Engineer: The starting design is a 125-residue nanobody against an OB domain-containing protein from Candidatus Bathyarchaeota.

The target sequence is: MDSVKIGDLRPGMENVDLRVRVLRLKEPREITTYTGLEHVLVEGEVEDQTGRAVLTVWNDMIGQLEGVEVGAVAELRSCFITSFQGVIHINVGRGSEIIDPGRREEGEGGRGEDGGPEG

The starting nanobody is: QLQLQESGPGLVKPSETLSLTCTVSGGSVSSRGRYWGWIRQPPGKGLEWIGHIDDRGSTKYNPSLENRVTISVDTSKNQFSLKLSSVTAADTAVYYCARLGDGGYTPGEYYIAYRGQGTLVTVSS

How does it sit?

Analyst: All structures and binding effects here are computed, and would take experiments to confirm. Numbering runs sequentially along each chain, with no antibody scheme.

The nanobody binds mainly through CDR3 in the model. Its Tyr105 lies among target residues including Trp58, Asp60 and Arg94, while its Tyr110 and Ile112 pair their backbones with target Tyr34 and Thr32. Framework Trp49 meets target Tyr34 and Thr35, and CDR1 Arg34 rests against target Gln85. Each candidate is compared with the template, the best design so far.

Engineer: What does Y111L in CDR3 do?

Analyst: It is predicted to impair binding. Binder Tyr111 rests on target Ile31 and Trp58, and with leucine the nanobody cannot be placed reliably. The smaller side chain may cover that hydrophobic patch less well in this setting.

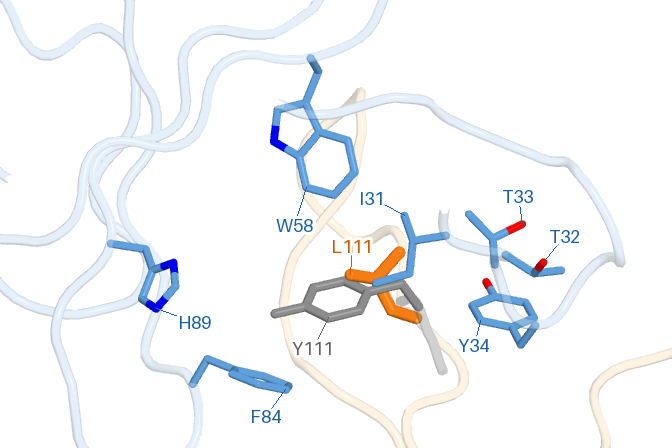
Y111L near target Ile31 and Trp58, with the old side chain gray, the new one orange and target residues blue. The close-ups each come from a single predicted structure, whose polar contacts are dashed; the text follows the consensus of the predictions, so the two can differ.

Engineer: And G103A, in the same loop?

Analyst: That swap underperforms badly in silico. Binder Gly103 only grazes target Trp58, Phe80, Thr82 and Asn91, and the alanine version has no dependable pose. Perhaps there is no room for a methyl group, or the loop needs a bend that glycine makes easily.

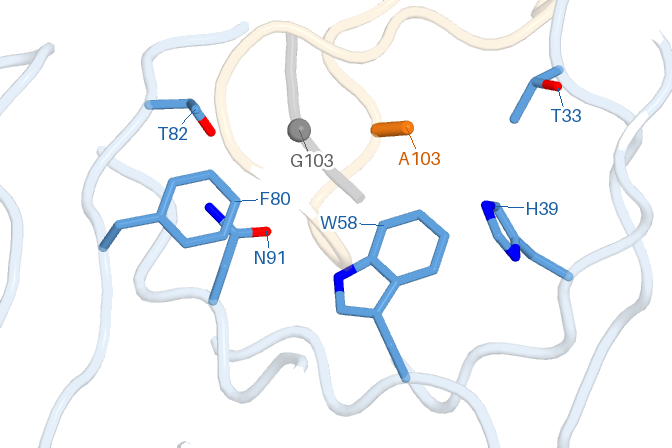
G103A beside target Trp58, Phe80, Thr82 and Asn91.

Engineer: What about E109S with Y110I, both in CDR3?

Analyst: The pair is predicted to be very harmful. In the template, Glu109 hydrogen-bonds to target His39 and Tyr110 lies against target Tyr34. The candidate's placement is uncertain, and either the shorter polar side chain or the missing ring could be responsible.

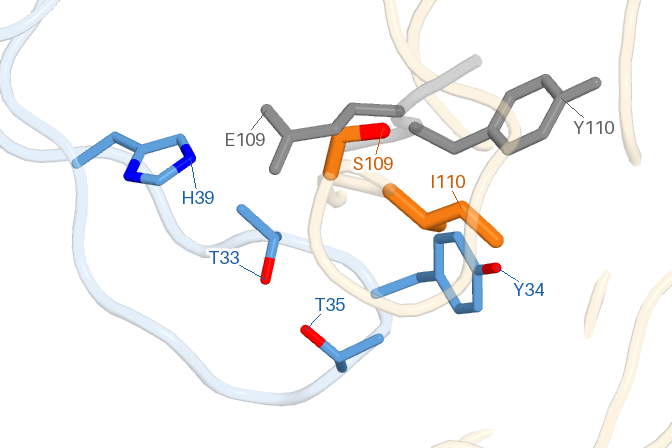
E109S and Y110I laid onto the template's pose, near target Tyr34 and His39.

Engineer: How does Y105D fare?

Analyst: It is inferior by the score. Tyr105 in CDR3 touches target His39, Trp58, Asn59, Asp60, Gly93 and Arg94, hydrogen-bonding to Asp60 and, backbone to backbone, to Arg94. Aspartate yields no trustworthy arrangement. It probably fills too little space and brings a negative charge near Asp60.

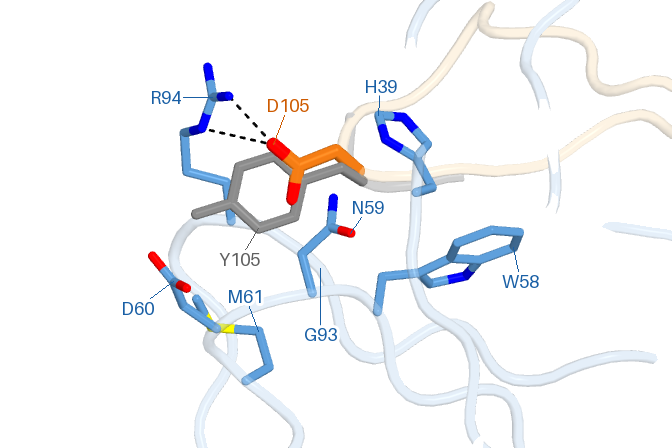
Y105D among target His39, Trp58, Asp60 and Arg94.

Engineer: What happens with D102E?

Analyst: It is predicted to improve binding, and becomes the template. Either acid at this CDR3 position lies against target Thr82, with a hydrogen bond involving the backbone. Glutamate keeps the charge and adds reach, but the unchanged contacts do not explain the gain.

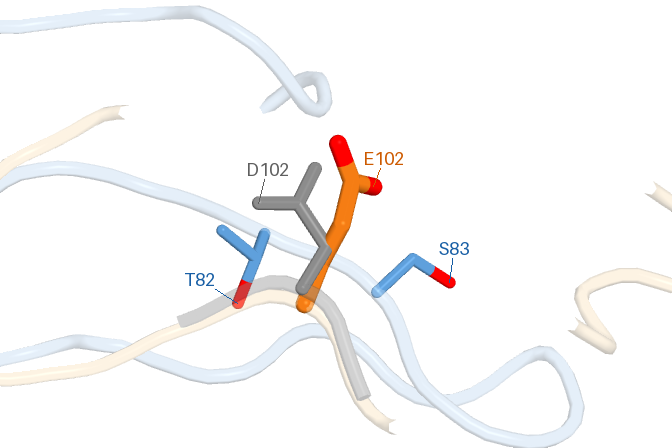
D102E next to target Thr82 and Ser83.

Engineer: And G104W?

Analyst: This candidate is far inferior by the score. Gly104 in CDR3 makes backbone hydrogen bonds with target Trp58 and Asn91, whereas tryptophan leaves the binding mode unresolved. A backbone lying that close probably has no space for a bulky ring.

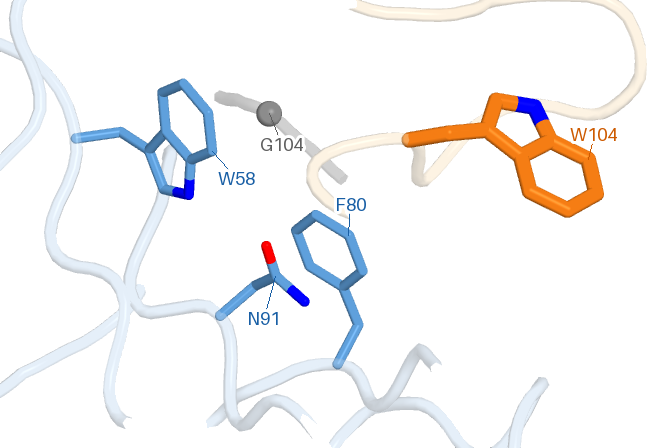
G104W laid onto the template's pose, with target Trp58, Phe80 and Asn91.

Engineer: What about G104L at the same position?

Analyst: Leucine is also predicted to impair binding severely. No reliable pose emerges to show whether the bonds to target Trp58 and Asn91 survive. With aromatic and aliphatic replacements both failing, glycine's size or flexibility seems to be what matters.

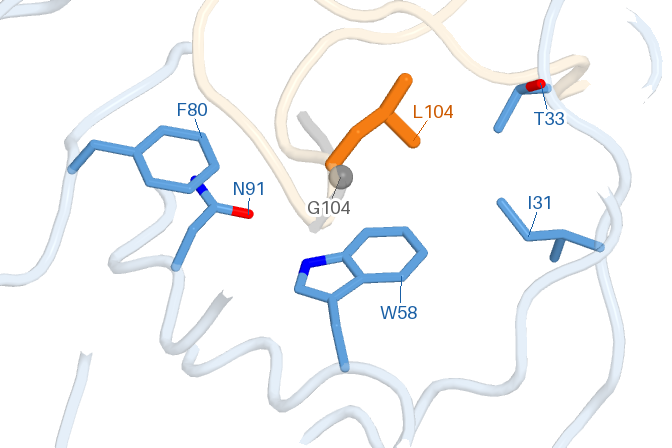
G104L near target Trp58, Phe80 and Asn91.

Engineer: How does T106Q compare?

Analyst: It is predicted to be harmless but no real help, so the template keeps threonine. Thr106 in CDR3 leans on target Arg94, and glutamine keeps that contact while adding a hydrogen bond to it. That bond may do little more than replace one with water.

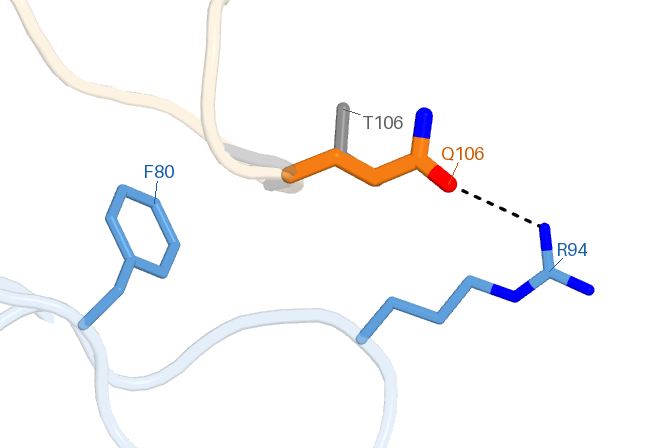
T106Q beside target Phe80 and Arg94.

Engineer: What does Y110E do?

Analyst: It underperforms by a wide margin in silico. Binder Tyr110 both lies against target Tyr34 and shares a backbone hydrogen bond with it, and the glutamate version cannot be positioned with confidence. A charged, flexible side chain is probably a poor substitute for a ring beside an aromatic partner.

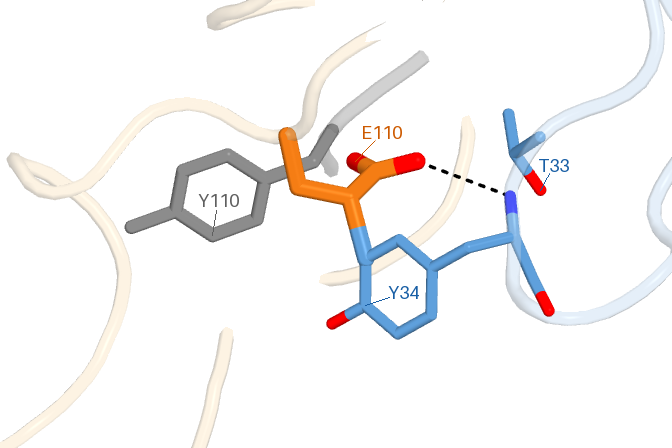
Y110E by target Thr33 and Tyr34.

Engineer: Suppose T106E and Y111L go in together?

Analyst: Together they outperform the template in silico, and both are carried forward. Binder Glu106 keeps threonine's contact with target Arg94 and adds a salt bridge. Leu111 touches target Thr33 as well as Ile31 and Trp58. Nearby, binder Ile112 gives up its contact and backbone bond with target Thr32 and meets Tyr34, while binder Arg99 leaves target Phe84.

The charge pairing is a tempting explanation, since Y111L alone is unfavorable in the starting design. But no candidate isolates T106E, and Glu102 is now present too, so the credit stays with the pair.

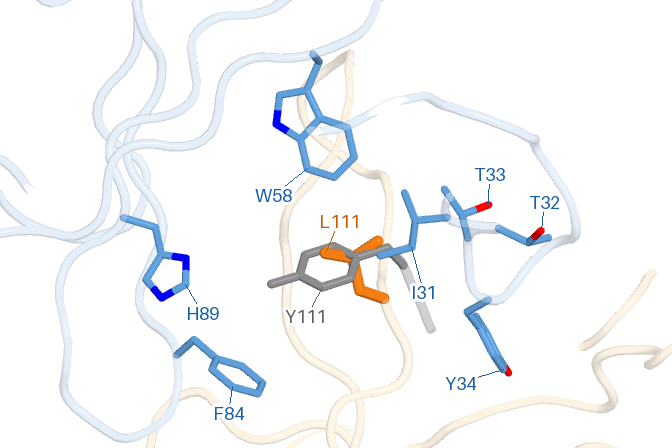
Y111L, one swap of the pair, near target Ile31, Thr33 and Trp58.

Engineer: What about R34D in CDR1?

Analyst: That is predicted to be very harmful. Binder Arg34 rests against target Gln85, which the shorter, oppositely charged aspartate hardly reaches. The framework also loses contacts, from Ile39 and Gly51 to target Tyr34 and from Trp49 to target Thr35. Binder Leu47 newly meets target Gly36, and Ile112 engages target Thr32 and Thr33, but that apparently does not compensate.

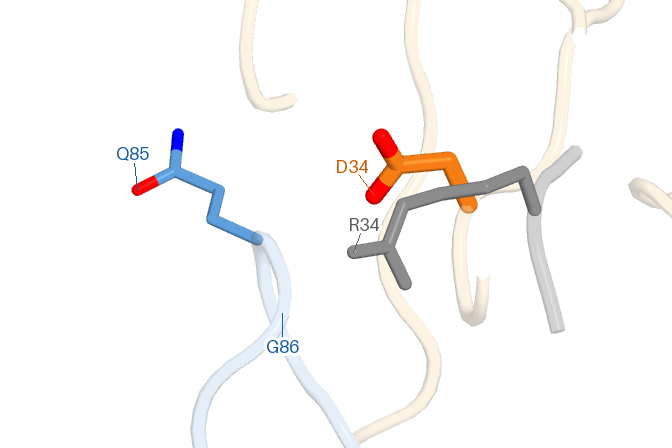
R34D near target Gln85 and Gly86.

Engineer: And Y110Q combined with L111Y?

Analyst: The combination is far inferior by the score. Binder Gln110 keeps the contact and backbone bond with target Tyr34, while Tyr111 keeps target Ile31 and Trp58 but drops Thr33. Binder Ile112 leaves target Tyr34 and regains its bond to Thr32, Arg99 returns to target Phe84, and Gly104 bonds to target Asn91. Losing the ring at 110 would fit the earlier results, though the two swaps cannot be separated.

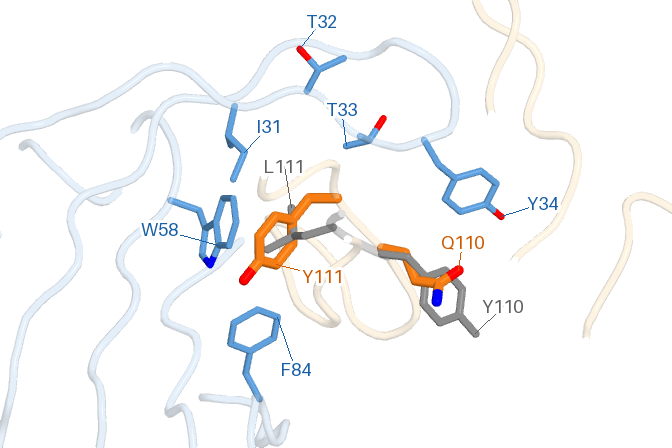
Y110Q and L111Y with target Ile31, Thr33, Tyr34 and Trp58.

Engineer: How do Y105W and P107L fare together?

Analyst: They are predicted to impair binding greatly, and the nanobody sits differently. Trp105 meets target Phe84 in place of tyrosine's whole network around target Trp58, Asp60 and Arg94. Pro107 in CDR3 lies against target Glu14 and Phe80, but Leu107 finds no lasting partner. Either swap could drive the shift.

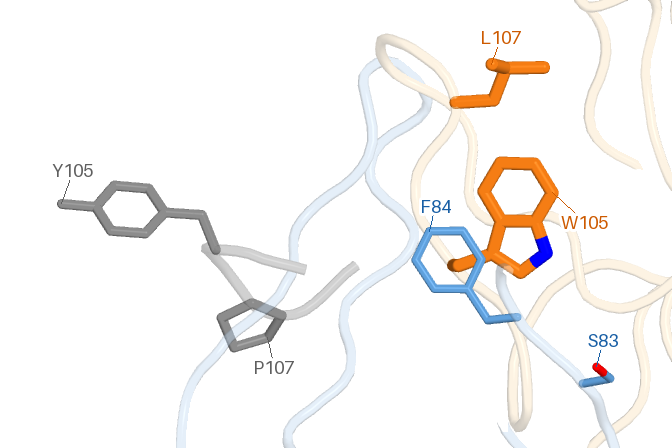
Y105W and P107L, with the old binder laid onto the new pose and target Ser83 and Phe84 drawn.

Engineer: What does P107V do alone?

Analyst: It underperforms heavily in silico, again in an altered pose. Valine loses proline's contacts with target Glu14 and Phe80 and makes no stable ones of its own. The two are similar in size, so proline's constraint on the backbone may be what shapes the loop.

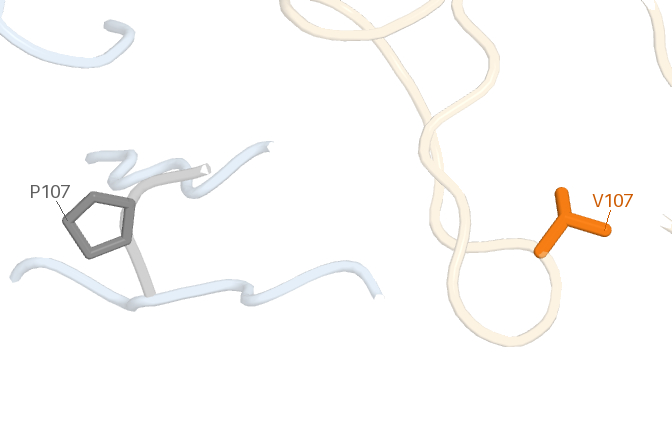
P107V, with the old binder laid onto the new pose and no target residue near enough to draw.

Engineer: And L100Y, early in CDR3?

Analyst: This swap is predicted to be very harmful. Binder Leu100 sits against target Tyr34, and with tyrosine no convincing complex emerges. Several binder residues already surround that target ring, so a larger, rigid side chain may crowd it.

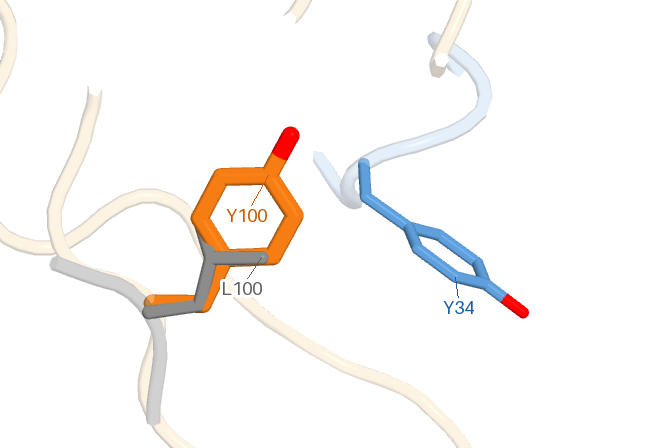
L100Y beside target Tyr34.

Engineer: What happens with A113Y?

Analyst: It is inferior by the score. Alanine and tyrosine at this CDR3 position both touch target Phe84, and binder Arg99 gains a contact there too. The contacts do not account for the loss, though they show that adding a ring beside an aromatic residue need not help.

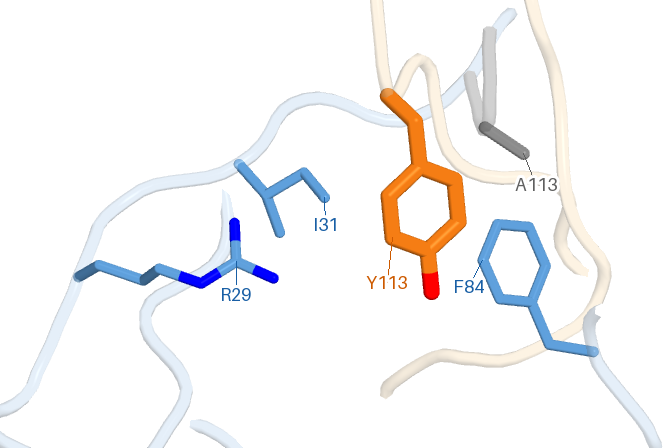
A113Y near target Arg29, Ile31 and Phe84.

Engineer: How about Y110F?

Analyst: It is predicted to be helpful, and joins the template. Phenylalanine keeps both the backbone bond and the contact with target Tyr34, so the hydroxyl appears dispensable. A less polar ring may suit the spot, although the contacts themselves show no difference.

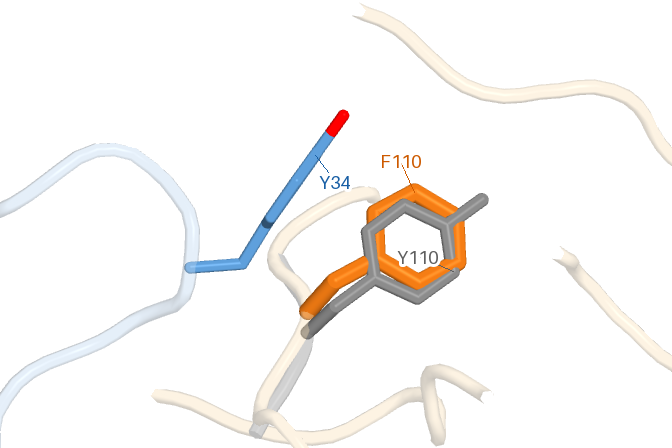
Y110F against target Tyr34.

Engineer: And F110S?

Analyst: Serine is predicted to impair binding sharply, so phenylalanine stays. The template's contact and backbone bond with target Tyr34 give way to an uncertain placement. Serine has the same backbone groups, which suggests that the ring helps hold them in position.

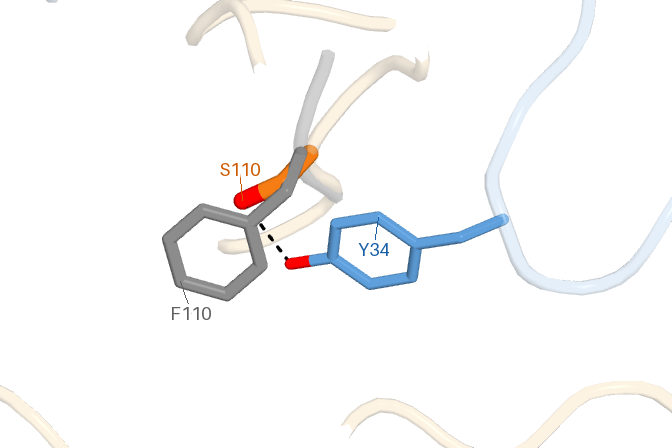
F110S next to target Tyr34.

Engineer: Which design comes out best overall?

Analyst: The one carrying D102E, T106E, Y110F and Y111L. It is far superior to the start by the score, and its interface is predicted with confidence.

Its sequence is: QLQLQESGPGLVKPSETLSLTCTVSGGSVSSRGRYWGWIRQPPGKGLEWIGHIDDRGSTKYNPSLENRVTISVDTSKNQFSLKLSSVTAADTAVYYCARLGEGGYEPGEFLIAYRGQGTLVTVSS

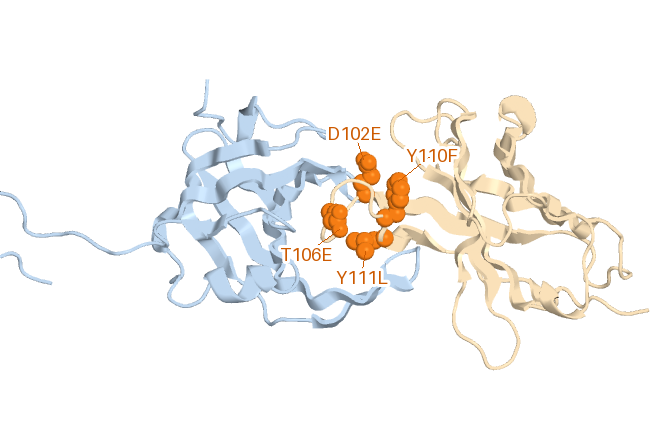
The whole final complex, with the target pale blue, the binder pale orange and side chains that differ from the start as orange spheres.

Engineer: So what does this target want from a binder?

Analyst: The predictions favor a closely fitted CDR3 that serves two regions. Around target Tyr34, they favor an aromatic ring at binder position 110, preferably phenylalanine, with Leu100 alongside and further contacts from binder Ile39, Trp49, Gly51, His52 and Ile112. Around target Trp58, Asp60 and Arg94, they favor Tyr105, in a loop that keeps Gly103, Gly104 and Pro107.

They also prefer glutamate at 102, and the combination of Glu106 facing target Arg94 with Leu111 on the patch formed by target Ile31 and Trp58. Binder Arg34 is worth keeping beside target Gln85.

They disfavor side chains on the two glycines, replacing the proline, losing the ring at 105 or 110, tyrosine's bulk at 100 or 113, and aspartate at binder position 34.